A tryptophan, its broad indole ring carried on a helix, was the most distinctive residue of this binding site on subunit R of a bacterial restriction endonuclease. The rest of the site was mostly helical, mixing hydrophobic side chains with polar and charged ones.

The target sequence was: MAYSDFTLDRIVSDFGIDVIESRDYFADRPTVTPPDWLAQFLQINTPIAVAINTEKARSEMIIAPILLALKHWFNDQISLFSGNEFNVDSELGLTGRVDFLISQSSEQLWIKAPVLTIVEAKNENLNAGLGQCIAELIAADRFNRQRGNERSPLYGLVTTGSLWKFLEFRGDQVTIDLREYAIEPLDRLFGILVSCVEAKSQNSN

The starting design, a 69-residue minibinder, was: SSPELEDLIKEFKEAILEVEGNEEDMKMLFGIFEVFAEKYPGDEEKQMKFLKDEISMLEKMAEEERANQ

Here is the predicted structure of the unmutated complex.
């Protein structure tokens, strides 16, 4: 059993996660102007990634550049990991490779708690990635608690690069925003991403 | 691969470094060319054109970043 084996039904049955659907949950986050280089980079590379249309092309040409711009926006005080093993509890199936993971640390050689954000890349059918993304969020929450670095909420993203779905995870419940956010306007998307990193912990003291 | 292609790959890495100062982040952006090369294996002419276009864009981005300081 690994992250990729989880469906929404299985998340509820195996972990007792309460799944909440909401409309426009992230729609009112403040806009943030991204770096000029990101907008220019995406203008050139997004059409190429879309033409190739593999998860890898979309990850490398669209998703990774956006996440790197986010890292730079925070003055490299967060770390971005791509394609790393993240093995938290193999007996529960909380094991496997994560497409992208954001940690609140400048450490780049290993994943240091707290993990803030999980990103699951797809080339289409965003809903097919929800179960895996939530399993990875459950693992990130356990990883953080095991190291005394509890963080709540955590954020999950399932994205093709062109469209983005956002999830908010709070202990035993996850809120899935039913709205798919487009890469354009970029300042809205980037603003939502910034807000997910800036969110203050509500459960730790 | 030809010497011309190898020179362009080196230039591309240097152009990324001017935009991204971190070698780990540079490797992430270099993945763009790896994906393109996997799609068009052995097509050095197409790979060289891709690299020239990306280098030109990255150099323009670096110039804009310096001008905005």
């Amino acid at each position: 059993m690994a992250y990729s084996d989880f469906t929404l039904d299985r998340i509820v049955s195996d972990f007792g996660i309460d799944v909440i659907e909401s409309r426009d949950y992230f729609a009112d986050r403040p806009t943030v102007t991204p770096p000029d280089w990101l907008a220019q980079f995406l203008q050139i590379n997004t059409p190429i990634a879309v033409a190739i249309n593999t998860e890898k092309a979309r990850s490398e040409m669209i998703i990774a550049p956006i996440l790197l711009a986010l890292k730079h926006w925070f003055n490299d005080q967060i770390s971005l990991f791509s394609g790393n093993e993240f093995n938290v509890d193999s007996e529960l199936g909380l094991t496997g490779r994560v497409d992208f993971l954001i940690s609140q640390s400048s450490e780049q050689l290993w994943i240091k708690a707290p993990v803030l954000t999980i990103v699951e890349a797809k080339n289409e059918n965003l809903n097919a990635g929800l179960g895996q993304c939530i399993a990875e969020l459950i693992a990130a929450d356990r990883f953080n608690r095991q190291r005394g670095n509890e963080r709540s909420p955590l954020y999950g993203l399932v994205t093709t690069g062109s469209l983005w779905k956002f999830l908010e995870f709070r202990g035993d419940q996850v809120t899935i925003d039913l709205r798919e956010y487009a890469i354009e306007p970029l300042d809205r998307l980037f603003g939502i991403l910034v807000s997910c990193v800036e969110a203050k912990s509500q459960n730790s003291n | 691969s030809s010497p011309e292609l190898e020179d362009l790959i080196k230039e591309f890495k240097e152009a990324i470094l001017e935009v991204e100062g971190n070698e780990e982040d540079m490797k992430m952006l270099f993945g763009i060319f790896e994906v393109f090369a996997e799609k068009y294996p052995g097509d050095e002419e197409k790979q060289m054109k891709f690299l020239k276009d990306e280098i030109s864009m990255l150099e323009k981005m670096a110039e804009e970043e310096r001008a905005n300081q």

All structures and binding outcomes described here were computed, not measured.

At the start, the binder's second helix supplied much of the interface. Its Met28, Leu29, Ile32, Val35 and Phe36 covered a surface that included target Phe41, Ile48, Met61 and Leu68, while its Asp25 and Glu38 formed salt bridges with target Lys71 and Lys56. The third helix laid Phe50, Met57 and Met61 against the target, and from the first, Glu20 hydrogen-bonded to target His72. Each new design was made from, and compared with, the best one so far, called the working design.

The first replacement, M57I in the third helix, would make binding much stronger, according to the prediction. Methionine had touched only target Ile44, whereas isoleucine also met Trp37, Gln40 and Phe41. Its compact, branched side chain probably fitted this helical face better, outweighing the loss of a hydrogen bond from binder Glu54 to target Asn45. M57I was carried forward.

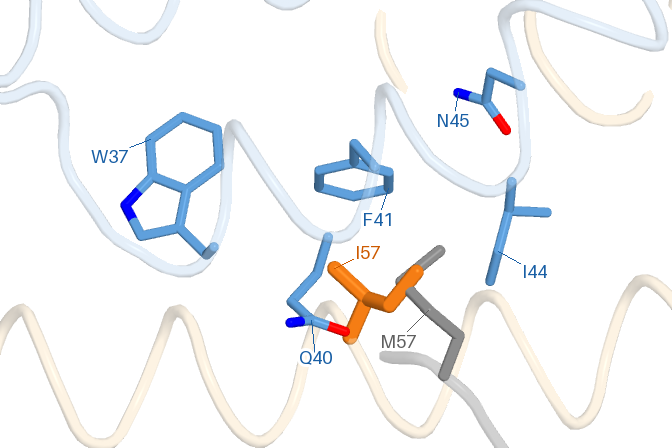
M57I is shown with the old side chain in gray, the new one in orange, and target Trp37, Gln40, Phe41, Ile44 and Asn45 in blue. Dashes in these pictures mark polar contacts in a single prediction; the description keeps to bonds found in a majority of the models.

When the V19L design was assessed, it was predicted to bind far less strongly than the working design. Valine, in the first helix, had only grazed target His72, and leucine found no consistent partner. Binder Phe50, Glu54 and Ile57 each lost a contact, suggesting that the larger side chain shifted the third helix. Val19 was retained.

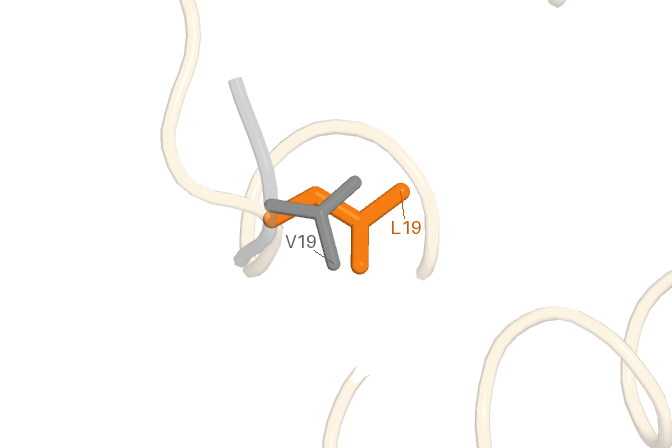
V19L is shown with no target residue near enough to be drawn.

Introducing N22T+F36M+K39W greatly decreased the predicted affinity. In the binder's loop, threonine kept the contact with target Gln108, and in the second helix Trp39 spread from target Ile52 onto Ile48 and Ala51. Met36, however, gave up the phenylalanine's hold on target Ile48, and binder Glu20 parted from target His72. Losing the ring may have been costly, but no replacement was tested alone.

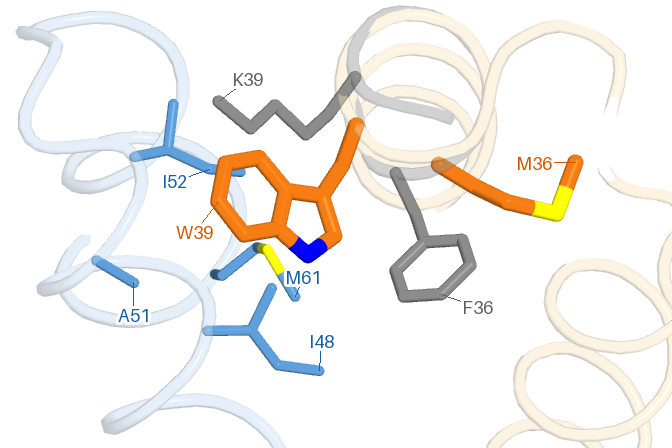
K39W and F36M are shown beside target Ile48, Ala51, Ile52 and Met61.

Placed in the working design, N22T+E64Y+E65Q seemed unfavorable to binding in the model. Thr22 and Gln65 preserved their predecessors' contacts. Tyr64 rested on target Pro35 and Trp37 and removed a negative charge near Asp36, but it sacrificed the glutamate's hydrogen bonds to the target backbone at Asp36 and Trp37. Binder Glu20 also lost its bond to target His72, so the polar losses may have outweighed the relief.

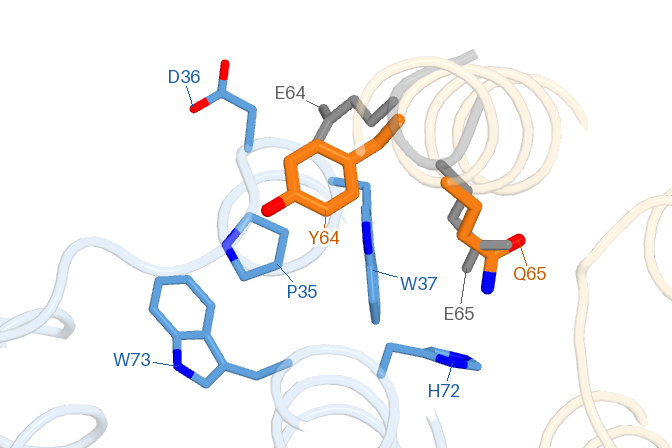
E64Y and E65Q are shown near target Pro35, Asp36, Trp37 and His72.

By prediction, F50D would make binding much weaker. Binder Phe50 had nestled among target Ile44, Ile48 and Met61, and with aspartate there the binder could not be placed reliably. Burying a charge among nonpolar side chains is generally expensive, which offered a likely explanation.

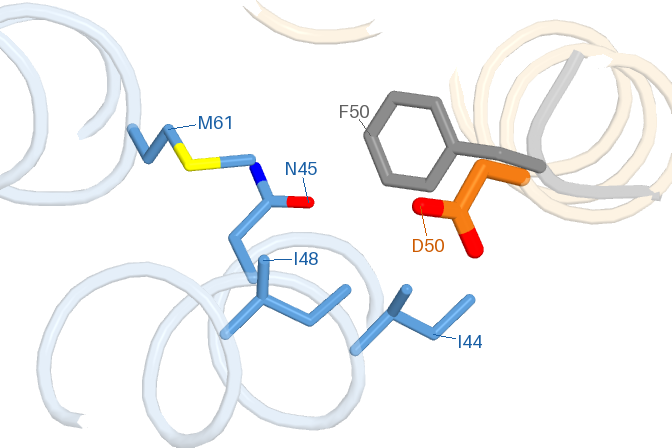
F50D is overlaid on the working design's pose, with target Ile44, Asn45, Ile48 and Met61.

The E20L design was computed to bind about as strongly as the working design. Leucine could not keep the hydrogen bond to target His72 and only brushed Trp37, Leu68 and Asp76. Binder Leu29 meanwhile gained contact with target Phe41 and Pro65, so gains and losses may have cancelled. The working design stayed as it was.

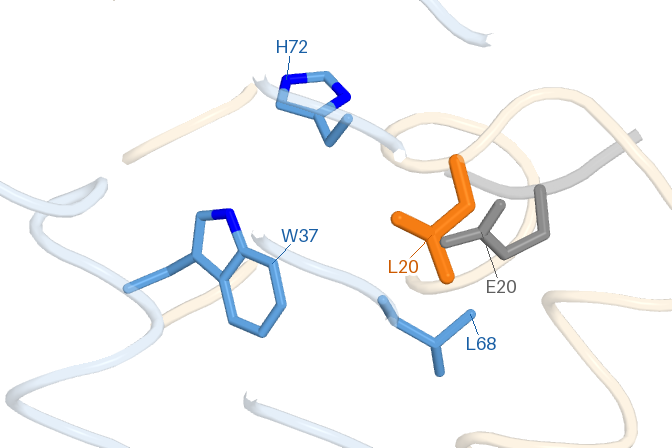
E20L is shown with target Trp37, Leu68 and His72.

Introducing G31N into the second helix left the predicted affinity essentially unchanged, and it was not kept. Glycine had scarcely reached target Glu60, while asparagine lay against it and formed a hydrogen bond. Such a bond may earn little when both partners must give up bonds to water.

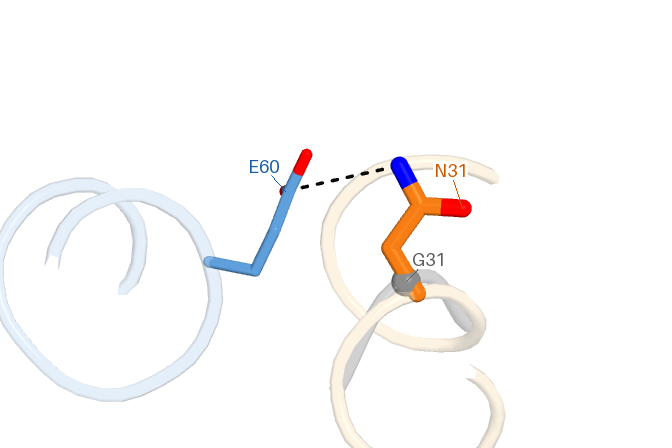
G31N is shown next to target Glu60.

In the model, M61V appeared strongly unfavorable to binding. The binder's methionine had spanned target Trp37 and His72, but valine reached only the tryptophan. This position seemed to need length, and valine's modest helix propensity may have added to the cost.

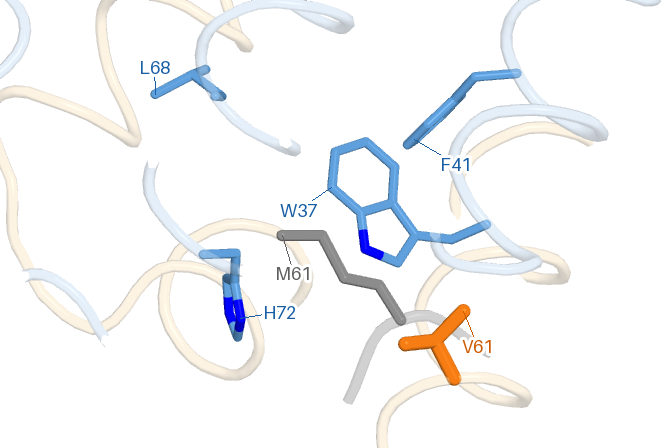
M61V is shown among target Trp37, Phe41, Leu68 and His72.

The prediction for D25W was that it would make binding far weaker. Tryptophan kept the aspartate's contacts with target Leu68 and Lys71 and added Ala64 and Leu80, but forfeited the salt bridge to Lys71. Binder Glu20 took over that lysine and abandoned target His72. The extra hydrophobic contact apparently could not make up for a well-placed charge pair.

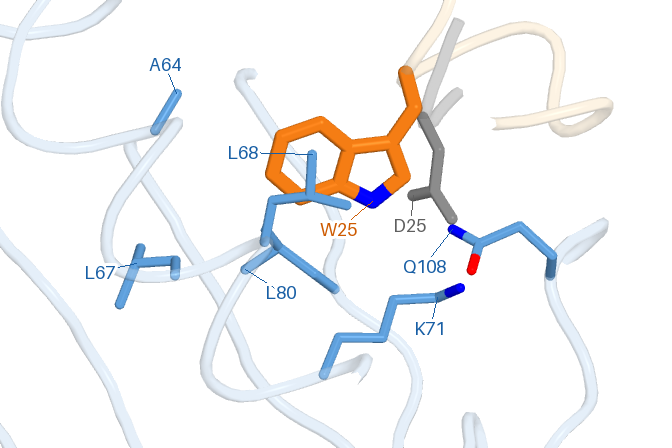
D25W is shown with target Ala64, Leu68, Lys71 and Leu80.

On assessment, the E54H+M61Y design was expected to bind more strongly than the working design. Where Glu54 had touched only target Phe41, histidine also met Ile44 and hydrogen-bonded to Asn45. Tyr61 lay against target Pro35 and Trp37 and hydrogen-bonded to His72, which binder Glu20 released. Each new ring combined a flat surface with a polar group, a plausible match for this mixed surface, although their contributions could not be separated. Both joined M57I in the working design.

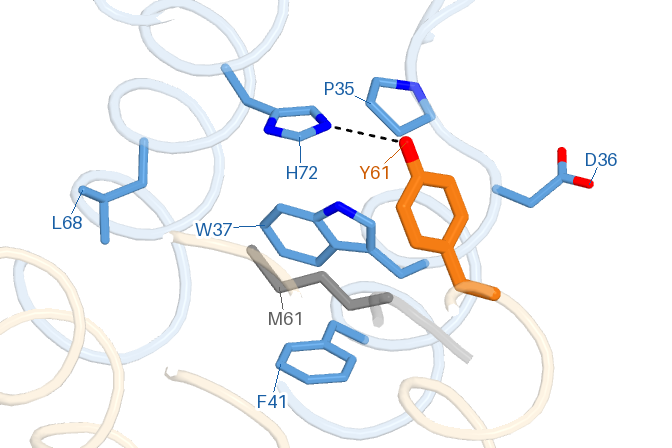
M61Y is shown with target Pro35, Trp37, Phe41 and His72.

Introducing F50Y sharply decreased the predicted affinity. The phenylalanine had still occupied the patch formed by target Ile44, Ile48 and Met61, and the tyrosine design gave no trustworthy arrangement of the complex. In this background, the added hydroxyl may have been hard to accommodate.

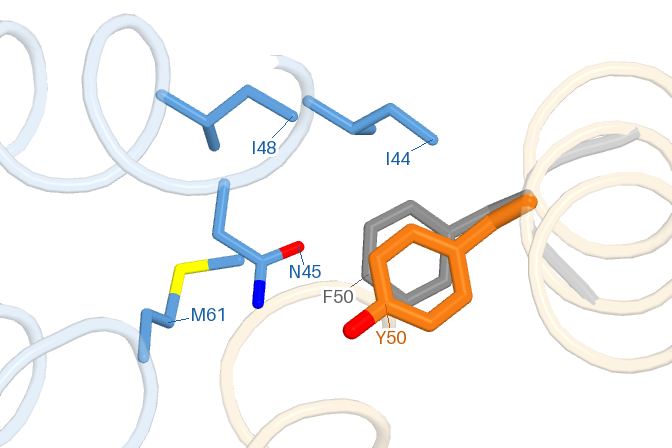
F50Y is overlaid on the working design's pose, beside target Ile44, Asn45, Ile48 and Met61.

The combination M28N+I32Y+E38Y seemed highly unfavorable to modelled binding. Binder Met28 had covered target Ala64, Leu68, Leu80 and Ser82, Ile32 had touched target Phe41, and Glu38 had paired with target Lys56. No dependable complex emerged, so lost hydrophobic surface, added bulk and lost charge all remained possible causes.

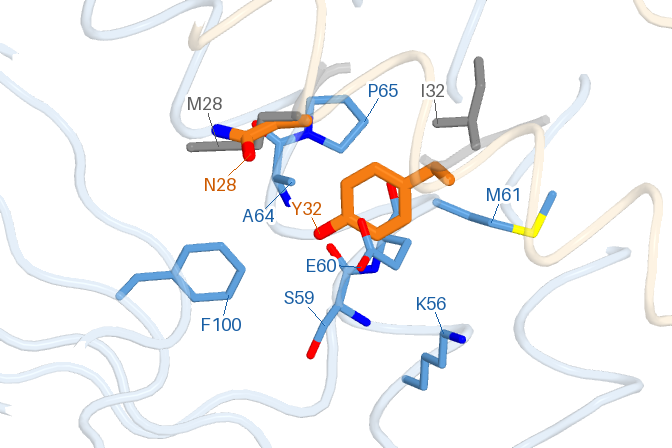
I32Y and M28N are overlaid on the working design's pose, near target Lys56, Glu60, Met61 and Ala64.

As predicted, F50Y+E64K would make binding much weaker. Lysine might have complemented target Asp36, which had faced the like charge of binder Glu64, but the binder's position was too uncertain to show this. It did not rescue the tyrosine, which had already fared poorly alone.

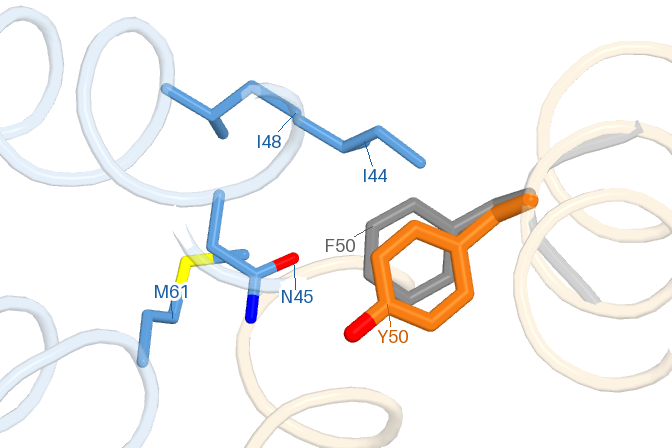
F50Y from this pair is overlaid on the working design's pose, with target Ile44, Asn45, Ile48 and Met61.

The F36W+H54M design was computed to bind far less strongly than the working design. Binder Phe36 had rested on target Ile48 and Met61, where tryptophan may have been too large. Methionine, in turn, was a poor substitute for His54 as a hydrogen-bond partner of target Asn45. Without a reliable structure, neither explanation could be confirmed.

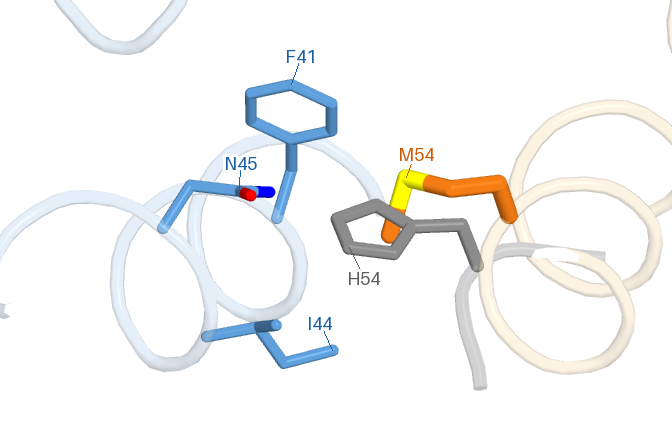
H54M is shown with target Phe41, Ile44 and Asn45.

Introducing I57S greatly lowered the expected affinity and left the binding geometry unresolved. Small, polar serine presumably could not fill the space that isoleucine had occupied against target Trp37, Gln40 and Phe41. Together with the methionine comparison, this suggested that both hydrophobicity and shape mattered here.

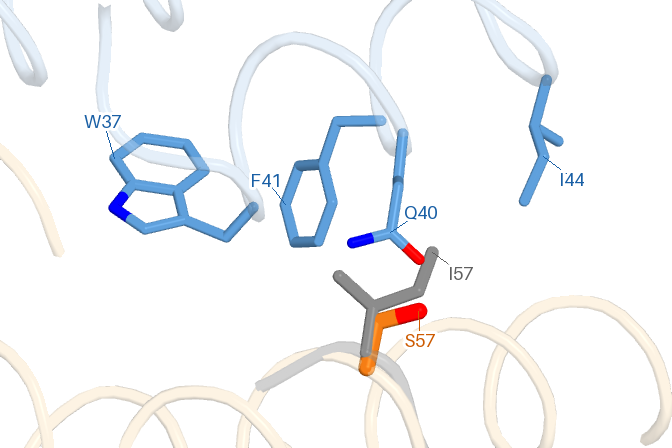
I57S is overlaid on the working design's pose, against target Trp37, Gln40, Phe41 and Ile44.

Placed in the working design, F12M+F50S+D53G appeared very unfavorable to predicted binding, and no convincing complex was obtained. Binder Phe12 and Asp53 had only skimmed target Phe41 and Ile44, respectively, whereas serine at position 50 removed a well-engaged ring. That loss was a plausible cause, though glycine could also have destabilized the third helix.

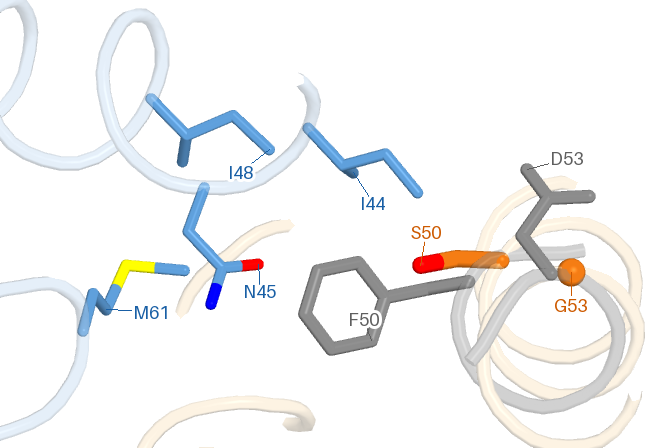
F50S and D53G are overlaid on the working design's pose, near target Ile44, Asn45, Ile48 and Met61.

According to the prediction, E20L+F50Y+E64R would make binding stronger. Leu20 removed a negative charge near target Asp76 and settled against His72, while Arg64 turned the like-charge encounter with target Asp36 into a salt bridge. Tyr50 exchanged the phenylalanine's hydrophobic contacts for a hydrogen bond to target Asn45. Since tyrosine had been harmful both alone and with Lys64, and E20L neutral in an earlier background, the benefit seemed to depend on context and could not be assigned to one replacement. All three were carried forward.

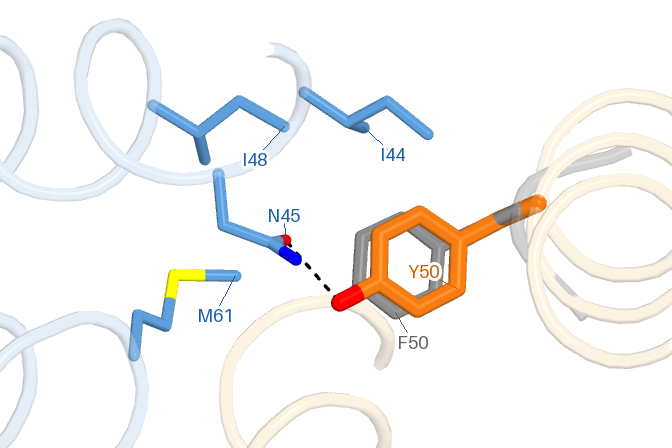
F50Y is shown with target Ile44, Asn45, Ile48 and Met61.

When E24S+V35Y+H54E was assessed, it was predicted to bind less strongly than the new working design. Binder position 24 remained at the fringe of target Gln108. Tyr35 kept the valine's contacts, added target Ile52 and Lys56, and hydrogen-bonded to Thr54. Glu54 still bonded to target Asn45 but lost Ile44, and binder Met28 and Tyr61 each lost some packing. The contacts did not clearly explain why the losses prevailed, and the replacements were dropped.

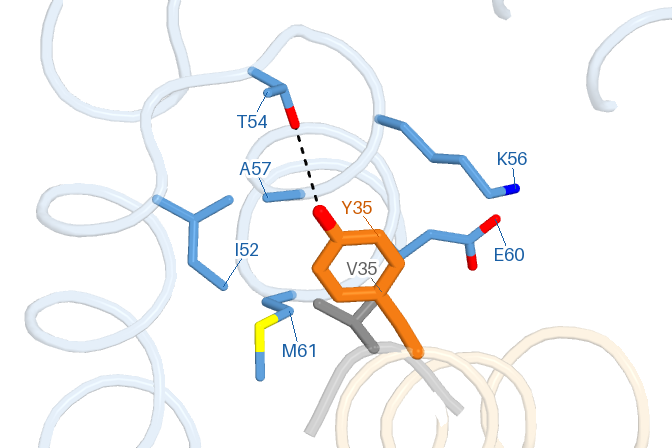
V35Y is shown with target Ile52, Thr54, Lys56, Ala57, Glu60 and Met61.

The best design overall therefore carried E20L+F50Y+E54H+M57I+M61Y+E64R and was predicted to bind far more strongly than the start.

Its sequence was: SSPELEDLIKEFKEAILEVLGNEEDMKMLFGIFEVFAEKYPGDEEKQMKYLKDHISILEKYAERERANQ

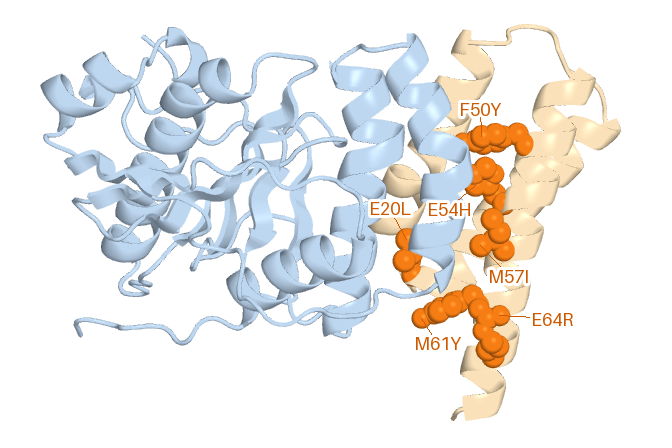
The final complex is shown with the target in pale blue, the binder in pale orange, and side chains that differ from the start as orange spheres.

The predictions favored a binder that covered target Trp37 and Phe41 with aliphatic side chains, supplied by Val19, Leu29, Ile32, Ile57 and Leu58. Isoleucine at 57 was the only improvement shown in isolation. Binder Met28, Val35 and Phe36 extended this hydrophobic face along the second helix. The preferred third helix bore rings capable of hydrogen bonding, with His54 toward target Asn45 and Tyr61 toward target His72. Position 50 favored an aromatic ring, with tyrosine accepted only alongside Leu20 and Arg64. Around this core, binder Asp25, Glu38 and Arg64 complemented target Lys71, Lys56 and Asp36.

The predictions disfavored small polar residues at binder positions 50 and 57, a short side chain at 61, leucine at 19, and trading the Asp25 salt bridge for bulk. Every design that put a new tryptophan or tyrosine on the second helix also fared worse, even where the ring touched more of the target.